# Designing an antibody Fv against a WYL domain-containing protein

The chemical problem at this site is one of mixed demands. On this WYL domain-containing protein from Eubacteriales, exposed phenylalanines lie beside a stretch rich in arginines and amides. A binder has to cover the oily rings while finding partners for the polar groups next door.

Target: MVNYFLKASLERNQPITIIYMKDDEITERNIKVFEINNGNVKAFCFLRNQNRIFKIKNILSASFSQNGYKIAK

Starting Fv: VH: QVQLQQPGTDLVKPGASVKLSCKASGYTYTFYNYHWVKQRPGQGLEWIGNIFPLLGYFNQNEKFKNKATLTVDKSSSTAYMHLSSLTSEDSAVYYCAIDQVEHFYWGQGTTLTVSS VL: DIVMTQSQKFMSTSVGDRVSVTCKASQNIDDDLAWYQQKPGQSPKALIYSASKRASGVPDRFTGSGSGTDFTLTISDVQSEDLTEYFCEQSYSTPHTFGGGTKLEIK

Predicted structure:
């Protein structure tokens, strides 16, 4: 299930929402995937406004985000 | 490897506007997330904002909301920052940078001097 | 805005020494911290990202540590080319913010 959304985000230029675990903390991240390689995901993270690497094993769930995700100005 | 080309210097008068450029070359991605950073002597570095035209996304430091406007020409892979109503406080080195992963790759910067 | 503080603007050291540059965040930023080196007349170059990961091509004498609010860049076996300026940057939230810089100088 998670792998489907990662691949869909990569191929469709579409944001997805993941629940991500890092150092025993769970966060919700809206991301756009650019690369999937050997258990890692390179994606733009809207929360951090920067590209990040996510470990697939730490992605607890994934779903599609609202299209055209933007920060209000 | 990616290269970011910025003009080295620009000299402008108070009250004028300027459009700073940042041309990306040698980069293989079809999308660029361009960031702009201001560096004044003794004032350190200030993040101005970013533009990511592939996602229709931009974000800007509130401090620069009415000062800087960010645009991109995708066909030439060139990012622009328009600075308006220039004062001596706008004299600085302006860097463009691209978001690699968890850090920036920086252009060489444009030294802007606002003087009469 | 998250304030990044580098309390020492200047530090004196010698070639071969071990020196530590510190950076303190005004709130928790997890490990969303990068270290940059800037030589005079040059643009910043990334050294460390994610608080402790070396950027490509960075010598292993540069190490980063810390999380939360207190971060350290350690340079072991200081070389003459390391006698320049270092900035931290947080990317936890916008606006992204930088420390004021620390310049390493010869004793």
């Amino acid at each position: 299930m998670v792998n489907y959304f990662l691949k869909a985000s990569l191929e469709r230029n579409q944001p997805i929402t993941i629940i991500y675990m890092k150092d025993d903390e769970i966060t919700e991240r809206n991301i756009k995937v650019f690369e999937i390689n050997n258990g890692n995901v390179k994606a733009f993270c809207f929360l951090r406004n920067q590209n990040r690497i996510f470990k697939i094993k730490n992605i607890l769930s994934a779903s599609f985000s609202q299209n055209g995700y933007k920060i209000a100005k | 490897q990616v290269q970011l080309q910025q003009p080295g210097t620009d000299l402008v008068k108070p009250g004028a506007s300027v459009k700073l450029s940042c041309k990306a070359s040698g980069y293989t991605y079809t999308f660029y997330n361009y960031h702009w950073v201001k560096q004044r002597p003794g004032q350190g570095l200030e993040w101005i904002g970013n533009i990511f035209p592939l996602l229709g996304y931009f974000n800007q430091n509130e401090k620069f909301k009415n000062k800087a406007t960010l645009t991109v020409d995708k066909s030439s892979s060139t990012a622009y920052m328009h600075l308006s109503s220039l004062t001596s406080e706008d004299s600085a080195v302006y860097y463009c940078a691209i978001d690699q992963v968890e850090h920036f790759y920086w252009g060489q910067g444009t030294t802007l001097t606002v003087s009469s | 805005d998250i304030v990044m503080t580098q309390s020492q603007k200047f530090m004196s050291t010698s070639v071969g020494d071990r020196v530590s540059v510190t950076c303190k965040a005004s709130q928790n930023i997890d490990d969303d911290l990068a270290w940059y080196q800037q030589k005079p007349g040059q643009s910043p170059k990334a050294l460390i990202y994610s608080a402790s990961k070396r950027a490509s091509g960075v010598p292993d004498r540069f190490t980063g540590s810390g999380s939360g609010t207190d971060f350290t860049l350690t340079i072991s076996d200081v070389q003459s080319e390391d006698l320049t300026e270092y900035f931290c940057e947080q990317s936890y939230s916008t606006p992204h913010t930088f420390g004021g810089g620390t310049k390493l100088e010869i004793k």

Numbering runs sequentially along each chain, not by an antibody scheme. Every structure and binding change here is computed, and none is confirmed by measurement. Residues labelled heavy-chain or light-chain are the antibody's. Each variant is built on the reference, meaning the best design so far, and compared with it.

## Variant 1

Here heavy-chain p.Tyr57Lys is examined, and predicted binding is diminished by it. In CDR-H2, the tyrosine lies against target Phe44, Phe46 and Lys70. The lysine variant cannot be placed reliably, but the likely trouble is trading an aromatic face for a positive charge beside another lysine. The starting design remains the reference.

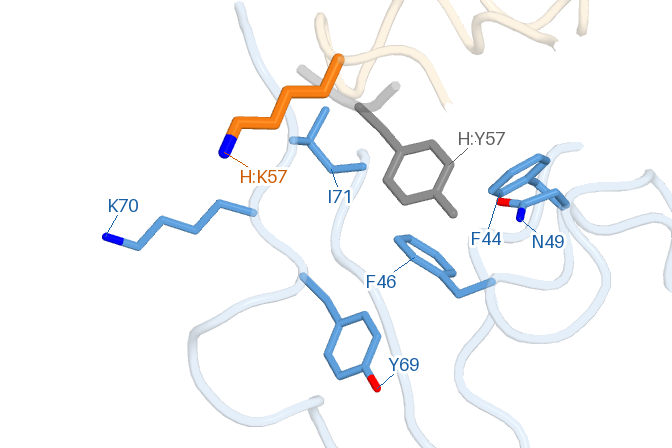
Heavy-chain p.Tyr57Lys near target Phe44, Phe46 and Lys70, with the old side chain gray, the new one orange and target residues blue. Here and below, any dashes link polar atoms that lie close in one sampled model; the discussion ignores those that don't recur across predictions.

## Variant 2

After light-chain p.Asp32Val and p.Tyr92Phe, modelled binding deteriorates sharply. Asp32 in CDR-L1 forms salt bridges with target Arg48 and Arg52, while Tyr92 in CDR-L3 rests against Arg48 and hydrogen-bonds to it through its backbone. No trustworthy complex emerges for the variant. Phenylalanine retains the ring and backbone, so I suspect the lost charge, although the pair is not separated. Neither is kept.

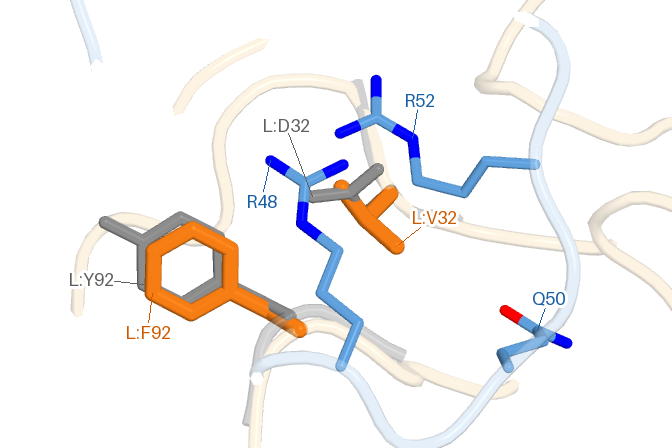
Light-chain p.Asp32Val and p.Tyr92Phe with target Arg48, Gln50 and Arg52.

## Variant 3

With heavy-chain p.Val101Ile and light-chain p.Lys53Thr, one would expect tighter binding than the reference. Valine in CDR-H3 meets target Lys42, Arg52 and Ile53; isoleucine meets Lys42, Asn51 and Ile53. Its extra carbon may fill that space better. Light-chain position 53 has no lasting contact either way, though removing a lysine could suit a basic target. The credit cannot be divided, and both enter the reference.

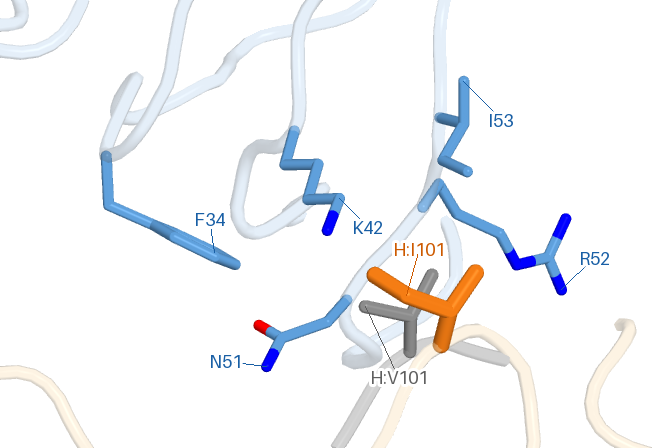
Heavy-chain p.Val101Ile with target Lys42, Asn51, Arg52 and Ile53.

## Variant 4

This variant combines heavy-chain p.His35Tyr, p.Phe52Trp and p.Ile101Val with light-chain p.Tyr92Gln, and its predicted affinity probably stays level with the reference. Heavy-chain Tyr35 hydrogen-bonds to the backbone of target Asn49, which histidine only grazes. Trp52 keeps phenylalanine's contact with target Phe44, and light-chain Gln92 swaps packing against target Arg48 for a side-chain hydrogen bond. Heavy-chain Val101, however, hardly reaches target Lys42 and Ile53. Gains and losses may cancel, and the reference stands.

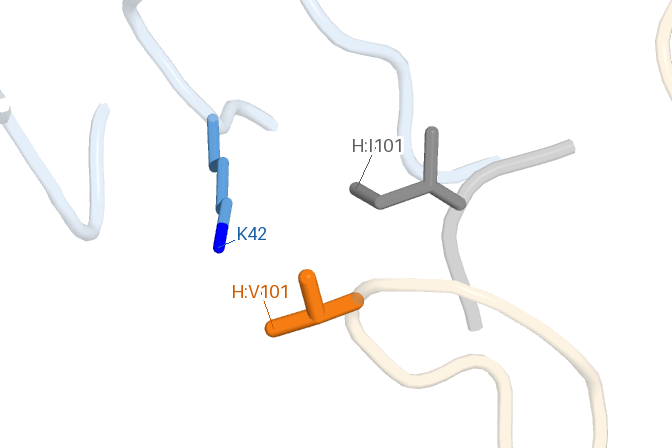
Heavy-chain p.Ile101Val near target Lys42, with the old binder superimposed on the new pose.

## Variant 5

The change is heavy-chain p.Phe31Gly, and the computed verdict is stabilizing for binding. This CDR-H1 phenylalanine touches target Phe34, whereas glycine makes no persistent contact here. Meanwhile, heavy-chain Tyr29 reaches target Lys42, and the heavy-chain Leu54 backbone hydrogen-bonds to target Asn13. Removing the ring plausibly lets the neighbouring loops settle, so even an aromatic contact can cost more than it gives. Gly31 joins the reference.

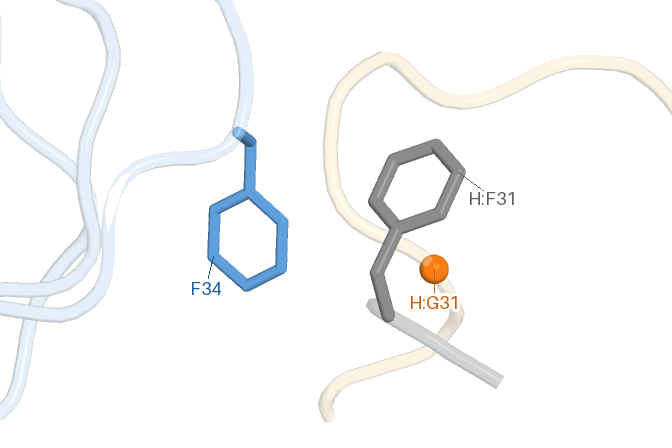
Heavy-chain p.Phe31Gly beside target Phe34.

## Variant 6

Following heavy-chain p.Pro53Ala and p.Leu54Pro, predicted affinity increases. Together they move a proline one step along CDR-H2. Position 53 stays off the target, while Pro54 keeps the backbone hydrogen bond to target Asn13 but gives up leucine's contact with Phe34. Heavy-chain Asn59 now hydrogen-bonds to target Asn49, and light-chain Ser91 loses its bond to target Arg52. Since proline restricts the backbone, a better loop shape is a reasonable guess. Both carry forward.

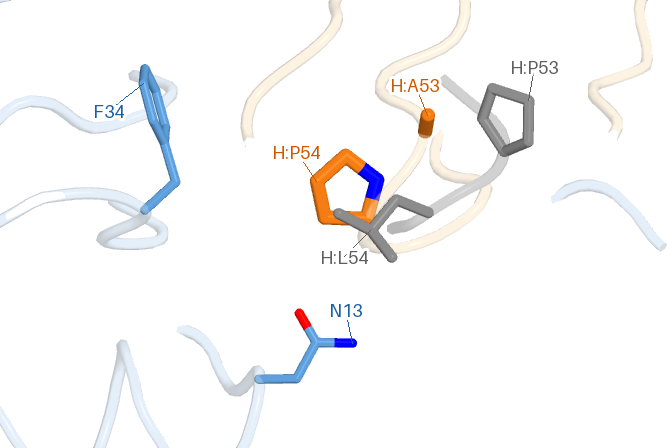
Heavy-chain p.Pro53Ala and p.Leu54Pro with target Asn13 and Phe34.

## Variant 7

Here heavy-chain p.Gly56Glu and light-chain p.Tyr92His are examined, and predicted binding is essentially unaffected. Heavy-chain Gly56 pairs backbone to backbone with target Ala72, but glutamate holds no regular contact in this model. Light-chain His92 reproduces tyrosine's packing and backbone hydrogen bond at target Arg48, suggesting that a smaller ring suffices. The reference is unchanged.

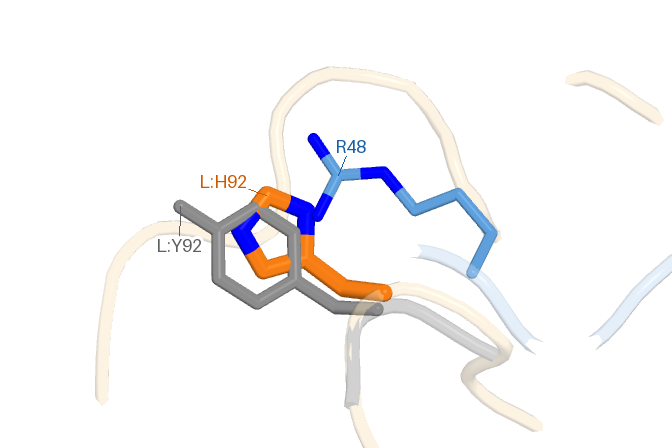
Light-chain p.Tyr92His beside target Arg48.

## Variant 8

After heavy-chain p.Gly56Glu and p.Phe104Leu, plus light-chain p.Tyr92His and p.His96Trp, modelled binding improves. This time heavy-chain Glu56 preserves the backbone bond to target Ala72 and also leans against it. Light-chain His92 again holds target Arg48. Light-chain Trp96 trades histidine's contacts with the target's Arg48 backbone and Asn49 for packing against Gln50, which heavy-chain Glu102 now touches too.

Heavy-chain position 104 stays clear of the target. Comparison with variant 7 points to Leu104, Trp96 or their interplay with the other mutations. All four enter the reference.

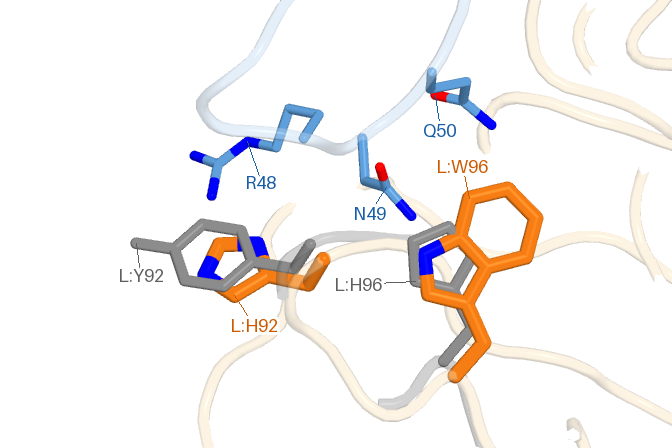
Light-chain p.Tyr92His and p.His96Trp with target Arg48, Asn49 and Gln50.

## Variant 9

One would expect the heavy-chain p.Phe58Lys variant to bind about as tightly as the reference. Phenylalanine covers target Ile71 and Ala72, whereas lysine merely brushes Lys73. The backbone bond from heavy-chain Glu56 to target Ala72 disappears, but heavy-chain Tyr57 picks up target Ile71, perhaps compensating. This ring seems dispensable, though the reference keeps it.

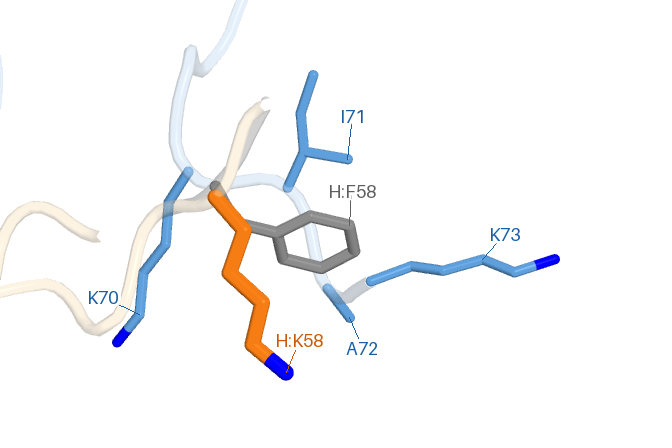
Heavy-chain p.Phe58Lys with target Lys70, Ile71, Ala72 and Lys73.

## Variant 10

With heavy-chain p.Asn50Lys and p.Phe58Leu, predicted affinity probably sinks far below the reference. Asn50 hydrogen-bonds to target Asn49, and Phe58 covers target Ile71 and Ala72; the variant's pose is too uncertain to read. Because position 58 tolerates lysine, suspicion falls on position 50, where a long cation replaces a compact amide near target Arg48. Both mutations are dropped.

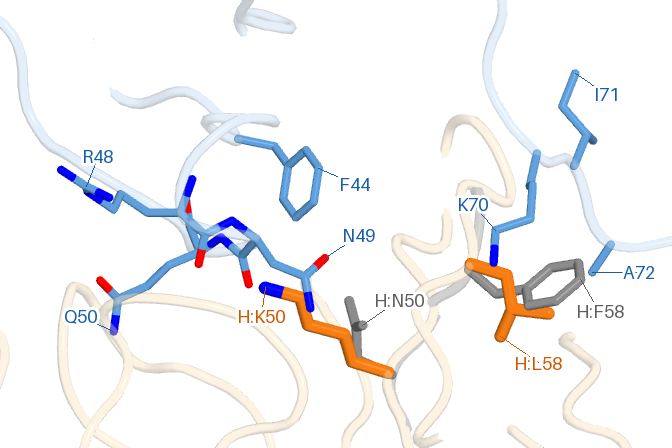
Heavy-chain p.Asn50Lys and p.Phe58Leu superimposed on the earlier design's pose, with target Asn49, Ile71 and Ala72.

## Variant 11

The changes are light-chain p.His92Tyr and p.Trp96His, and the computed verdict is neutral for binding. Tyr92 holds target Arg48 just as histidine does. His96 gives up tryptophan's contact with target Gln50 and returns to the Arg48 backbone and Asn49. Both arrangements appear workable, which hints that heavy-chain Leu104, perhaps with Glu56, matters in variant 8. The contacts do not explain how. The reference stays.

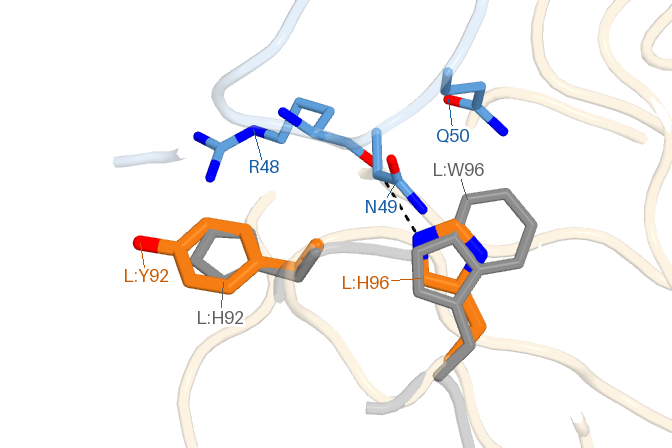
Light-chain p.His92Tyr and p.Trp96His with target Arg48, Asn49 and Gln50.

## Variant 12

Following heavy-chain p.Gly31Phe, p.Glu56Gly and p.Glu102Asp, with light-chain p.His92Tyr, predicted affinity decreases steeply. In the current reference, the heavy-chain Gly31 backbone hydrogen-bonds to target Asn51; phenylalanine exchanges that for contact with Phe34. Heavy-chain Gly56 keeps the backbone bond to target Ala72 without the side-chain packing.

Heavy-chain Asp102 retains the salt bridge to target Arg52 and the backbone bond to Asn51, and adds one to Gln50. Being shorter, though, it lacks glutamate's packing against Gln50 and Arg52. Light-chain position 92 keeps its contacts. Lost packing may contribute to the drop, and nothing carries forward.

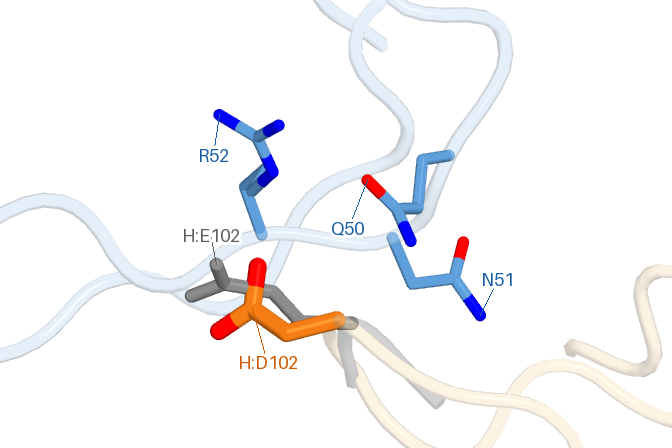
Heavy-chain p.Glu102Asp with target Gln50, Asn51 and Arg52.

## Variant 13

Here heavy-chain p.Gly31Phe and p.Glu56Gly are examined, and predicted binding is diminished by them. Phe31 again touches target Phe34 at the expense of the Asn51 bond, and Gly56 again loses packing against target Ala72. This agrees with variant 5, and neither is kept. The drop is smaller than in variant 12, so heavy-chain Asp102 probably adds a penalty there, given how tolerant light-chain position 92 appears.

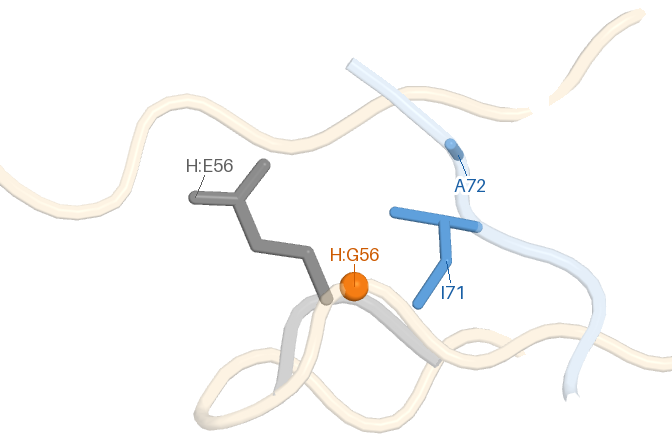
Heavy-chain p.Glu56Gly with target Ile71 and Ala72.

## Variant 14

After heavy-chain p.Asn33Arg and p.Glu56Ile, modelled binding deteriorates severely. In the reference, Asn33 sits against target Phe44 and Glu56 against target Ala72. The variant yields no dependable complex. Arginine may crowd the space beside Phe44, or branched isoleucine may strain a loop position that originally holds glycine. The two explanations remain unresolved, and the reference stands.

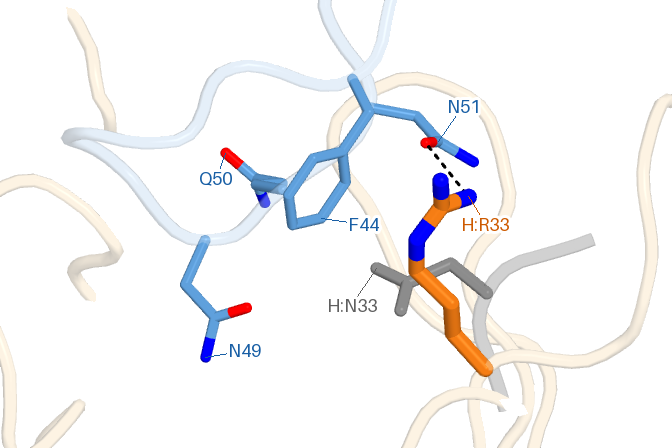
Heavy-chain p.Asn33Arg with target Phe44, Asn49, Gln50 and Asn51.

## Variant 15

With heavy-chain p.Leu55Arg and light-chain p.Asp30Gln, one would expect weaker binding than the reference. Heavy-chain Leu55 nestles among target Asn13, Lys32 and Phe46, but arginine keeps only Asn13. Light-chain Gln30 loses aspartate's salt bridge to target Arg48.

Heavy-chain Asn33 and His35 gain hydrogen bonds to the target's Asn49 backbone, while heavy-chain Asn50, Pro54 and Tyr57 lose their holds on target Asn49, Asn13 and Phe44, respectively. Both mutations make the binder more positive against a basic surface, so either could be responsible. Neither is retained.

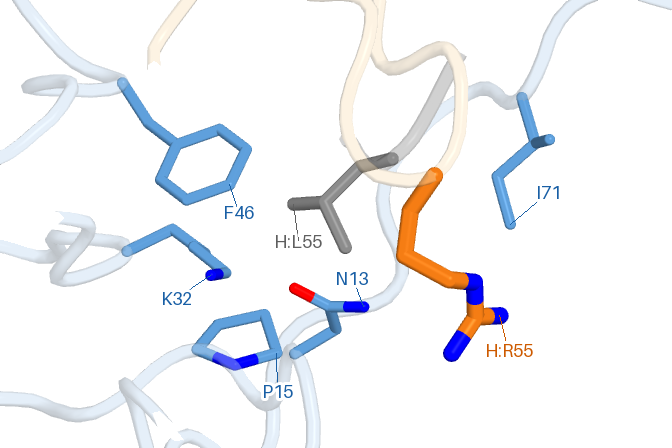
Heavy-chain p.Leu55Arg with target Asn13, Lys32 and Phe46.

## Variant 16

With heavy-chain p.Glu56Asp, p.Phe58Arg and p.Asp99Asn, plus light-chain p.Trp96Tyr, predicted affinity probably sinks below the reference. Heavy-chain Asp56 lets go of target Ala72, and Arg58 leaves Ile71 and Ala72 to skim Lys73. Heavy-chain Asn99 still hydrogen-bonds to target Asn51 and adds contact with Gln50, but lacks aspartate's charge. Light-chain Tyr96 moves from target Gln50 to the Arg48 and Asn49 backbone. The extra hydrogen bonds apparently cannot offset the looser CDR-H2 edge or the more positive charge. The reference is unchanged.

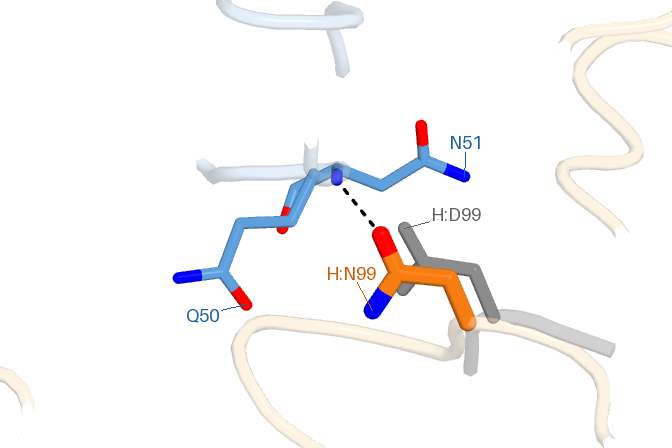
Heavy-chain p.Asp99Asn with target Gln50 and Asn51.

## Variant 17

The changes are heavy-chain p.Phe52Asn, p.Pro54Ile, p.Glu56Gly and p.Phe58Pro, and the computed verdict is strongly destabilizing for binding. In the reference, Phe52 spans target Lys32, Phe34 and Phe44, Pro54 hydrogen-bonds through its backbone to target Asn13, and Glu56 and Phe58 cover target Ala72. The variant cannot be positioned with confidence. Removing two rings and relocating a proline probably disrupts both the surface and the shape of CDR-H2, though no single mutation can be blamed. None is kept.

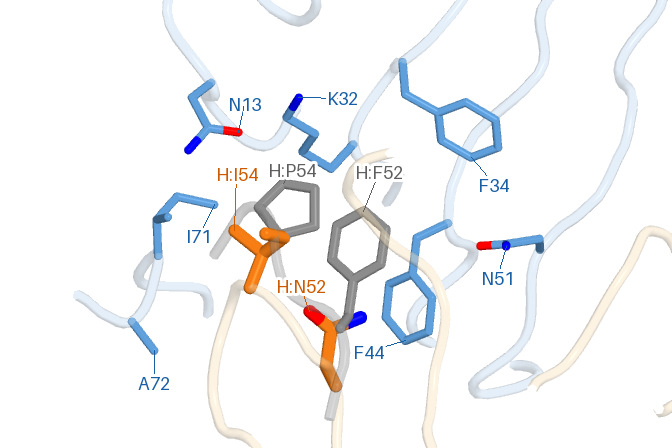
Heavy-chain p.Phe52Asn and p.Pro54Ile with target Asn13, Lys32, Phe34 and Phe44.

## What this target wants

The best design is variant 8, which has a confidently modelled interface and is predicted to bind far better than the start. It carries heavy-chain p.Phe31Gly, p.Pro53Ala, p.Leu54Pro, p.Gly56Glu, p.Val101Ile and p.Phe104Leu, with light-chain p.Lys53Thr, p.Tyr92His and p.His96Trp.

Final Fv: VH: QVQLQQPGTDLVKPGASVKLSCKASGYTYTGYNYHWVKQRPGQGLEWIGNIFAPLEYFNQNEKFKNKATLTVDKSSSTAYMHLSSLTSEDSAVYYCAIDQIEHLYWGQGTTLTVSS VL: DIVMTQSQKFMSTSVGDRVSVTCKASQNIDDDLAWYQQKPGQSPKALIYSASTRASGVPDRFTGSGSGTDFTLTISDVQSEDLTEYFCEQSHSTPWTFGGGTKLEIK

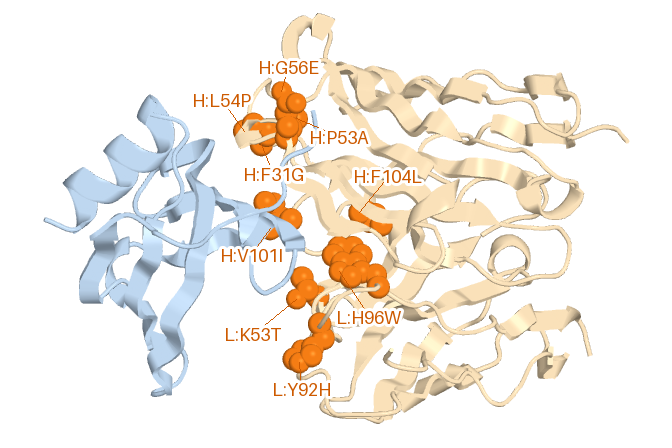
The final complex, with the target pale blue, the binder pale orange and side chains that differ from the start as orange spheres.

The predictions favor a hydrophobic CDR-H2 over target Phe34, Phe44 and Phe46, with aromatic rings at heavy-chain 52 and 57 and leucine at 55. They also favor glycine at heavy-chain 31 and the Ala53–Pro54 pair, probably for loop fit. Heavy-chain Glu56 sits against target Ala72, and Ile101 against target Ile53.

On the polar side, they favor acids facing target Arg48 and Arg52: light-chain Asp30 and Asp32, and heavy-chain Glu102 with its full length. Compact heavy-chain Asn50, Asn59 and Asp99 supply hydrogen bonds to target Asn49 and Asn51. Light-chain 92 and 96 and heavy-chain 58 look more forgiving.

Much of this evidence comes from grouped mutations. With that caution, the predictions argue against restoring the ring at heavy-chain 31, neutralizing the acids facing the arginines, or placing lysine or arginine at heavy-chain 33, 50, 55 or 57.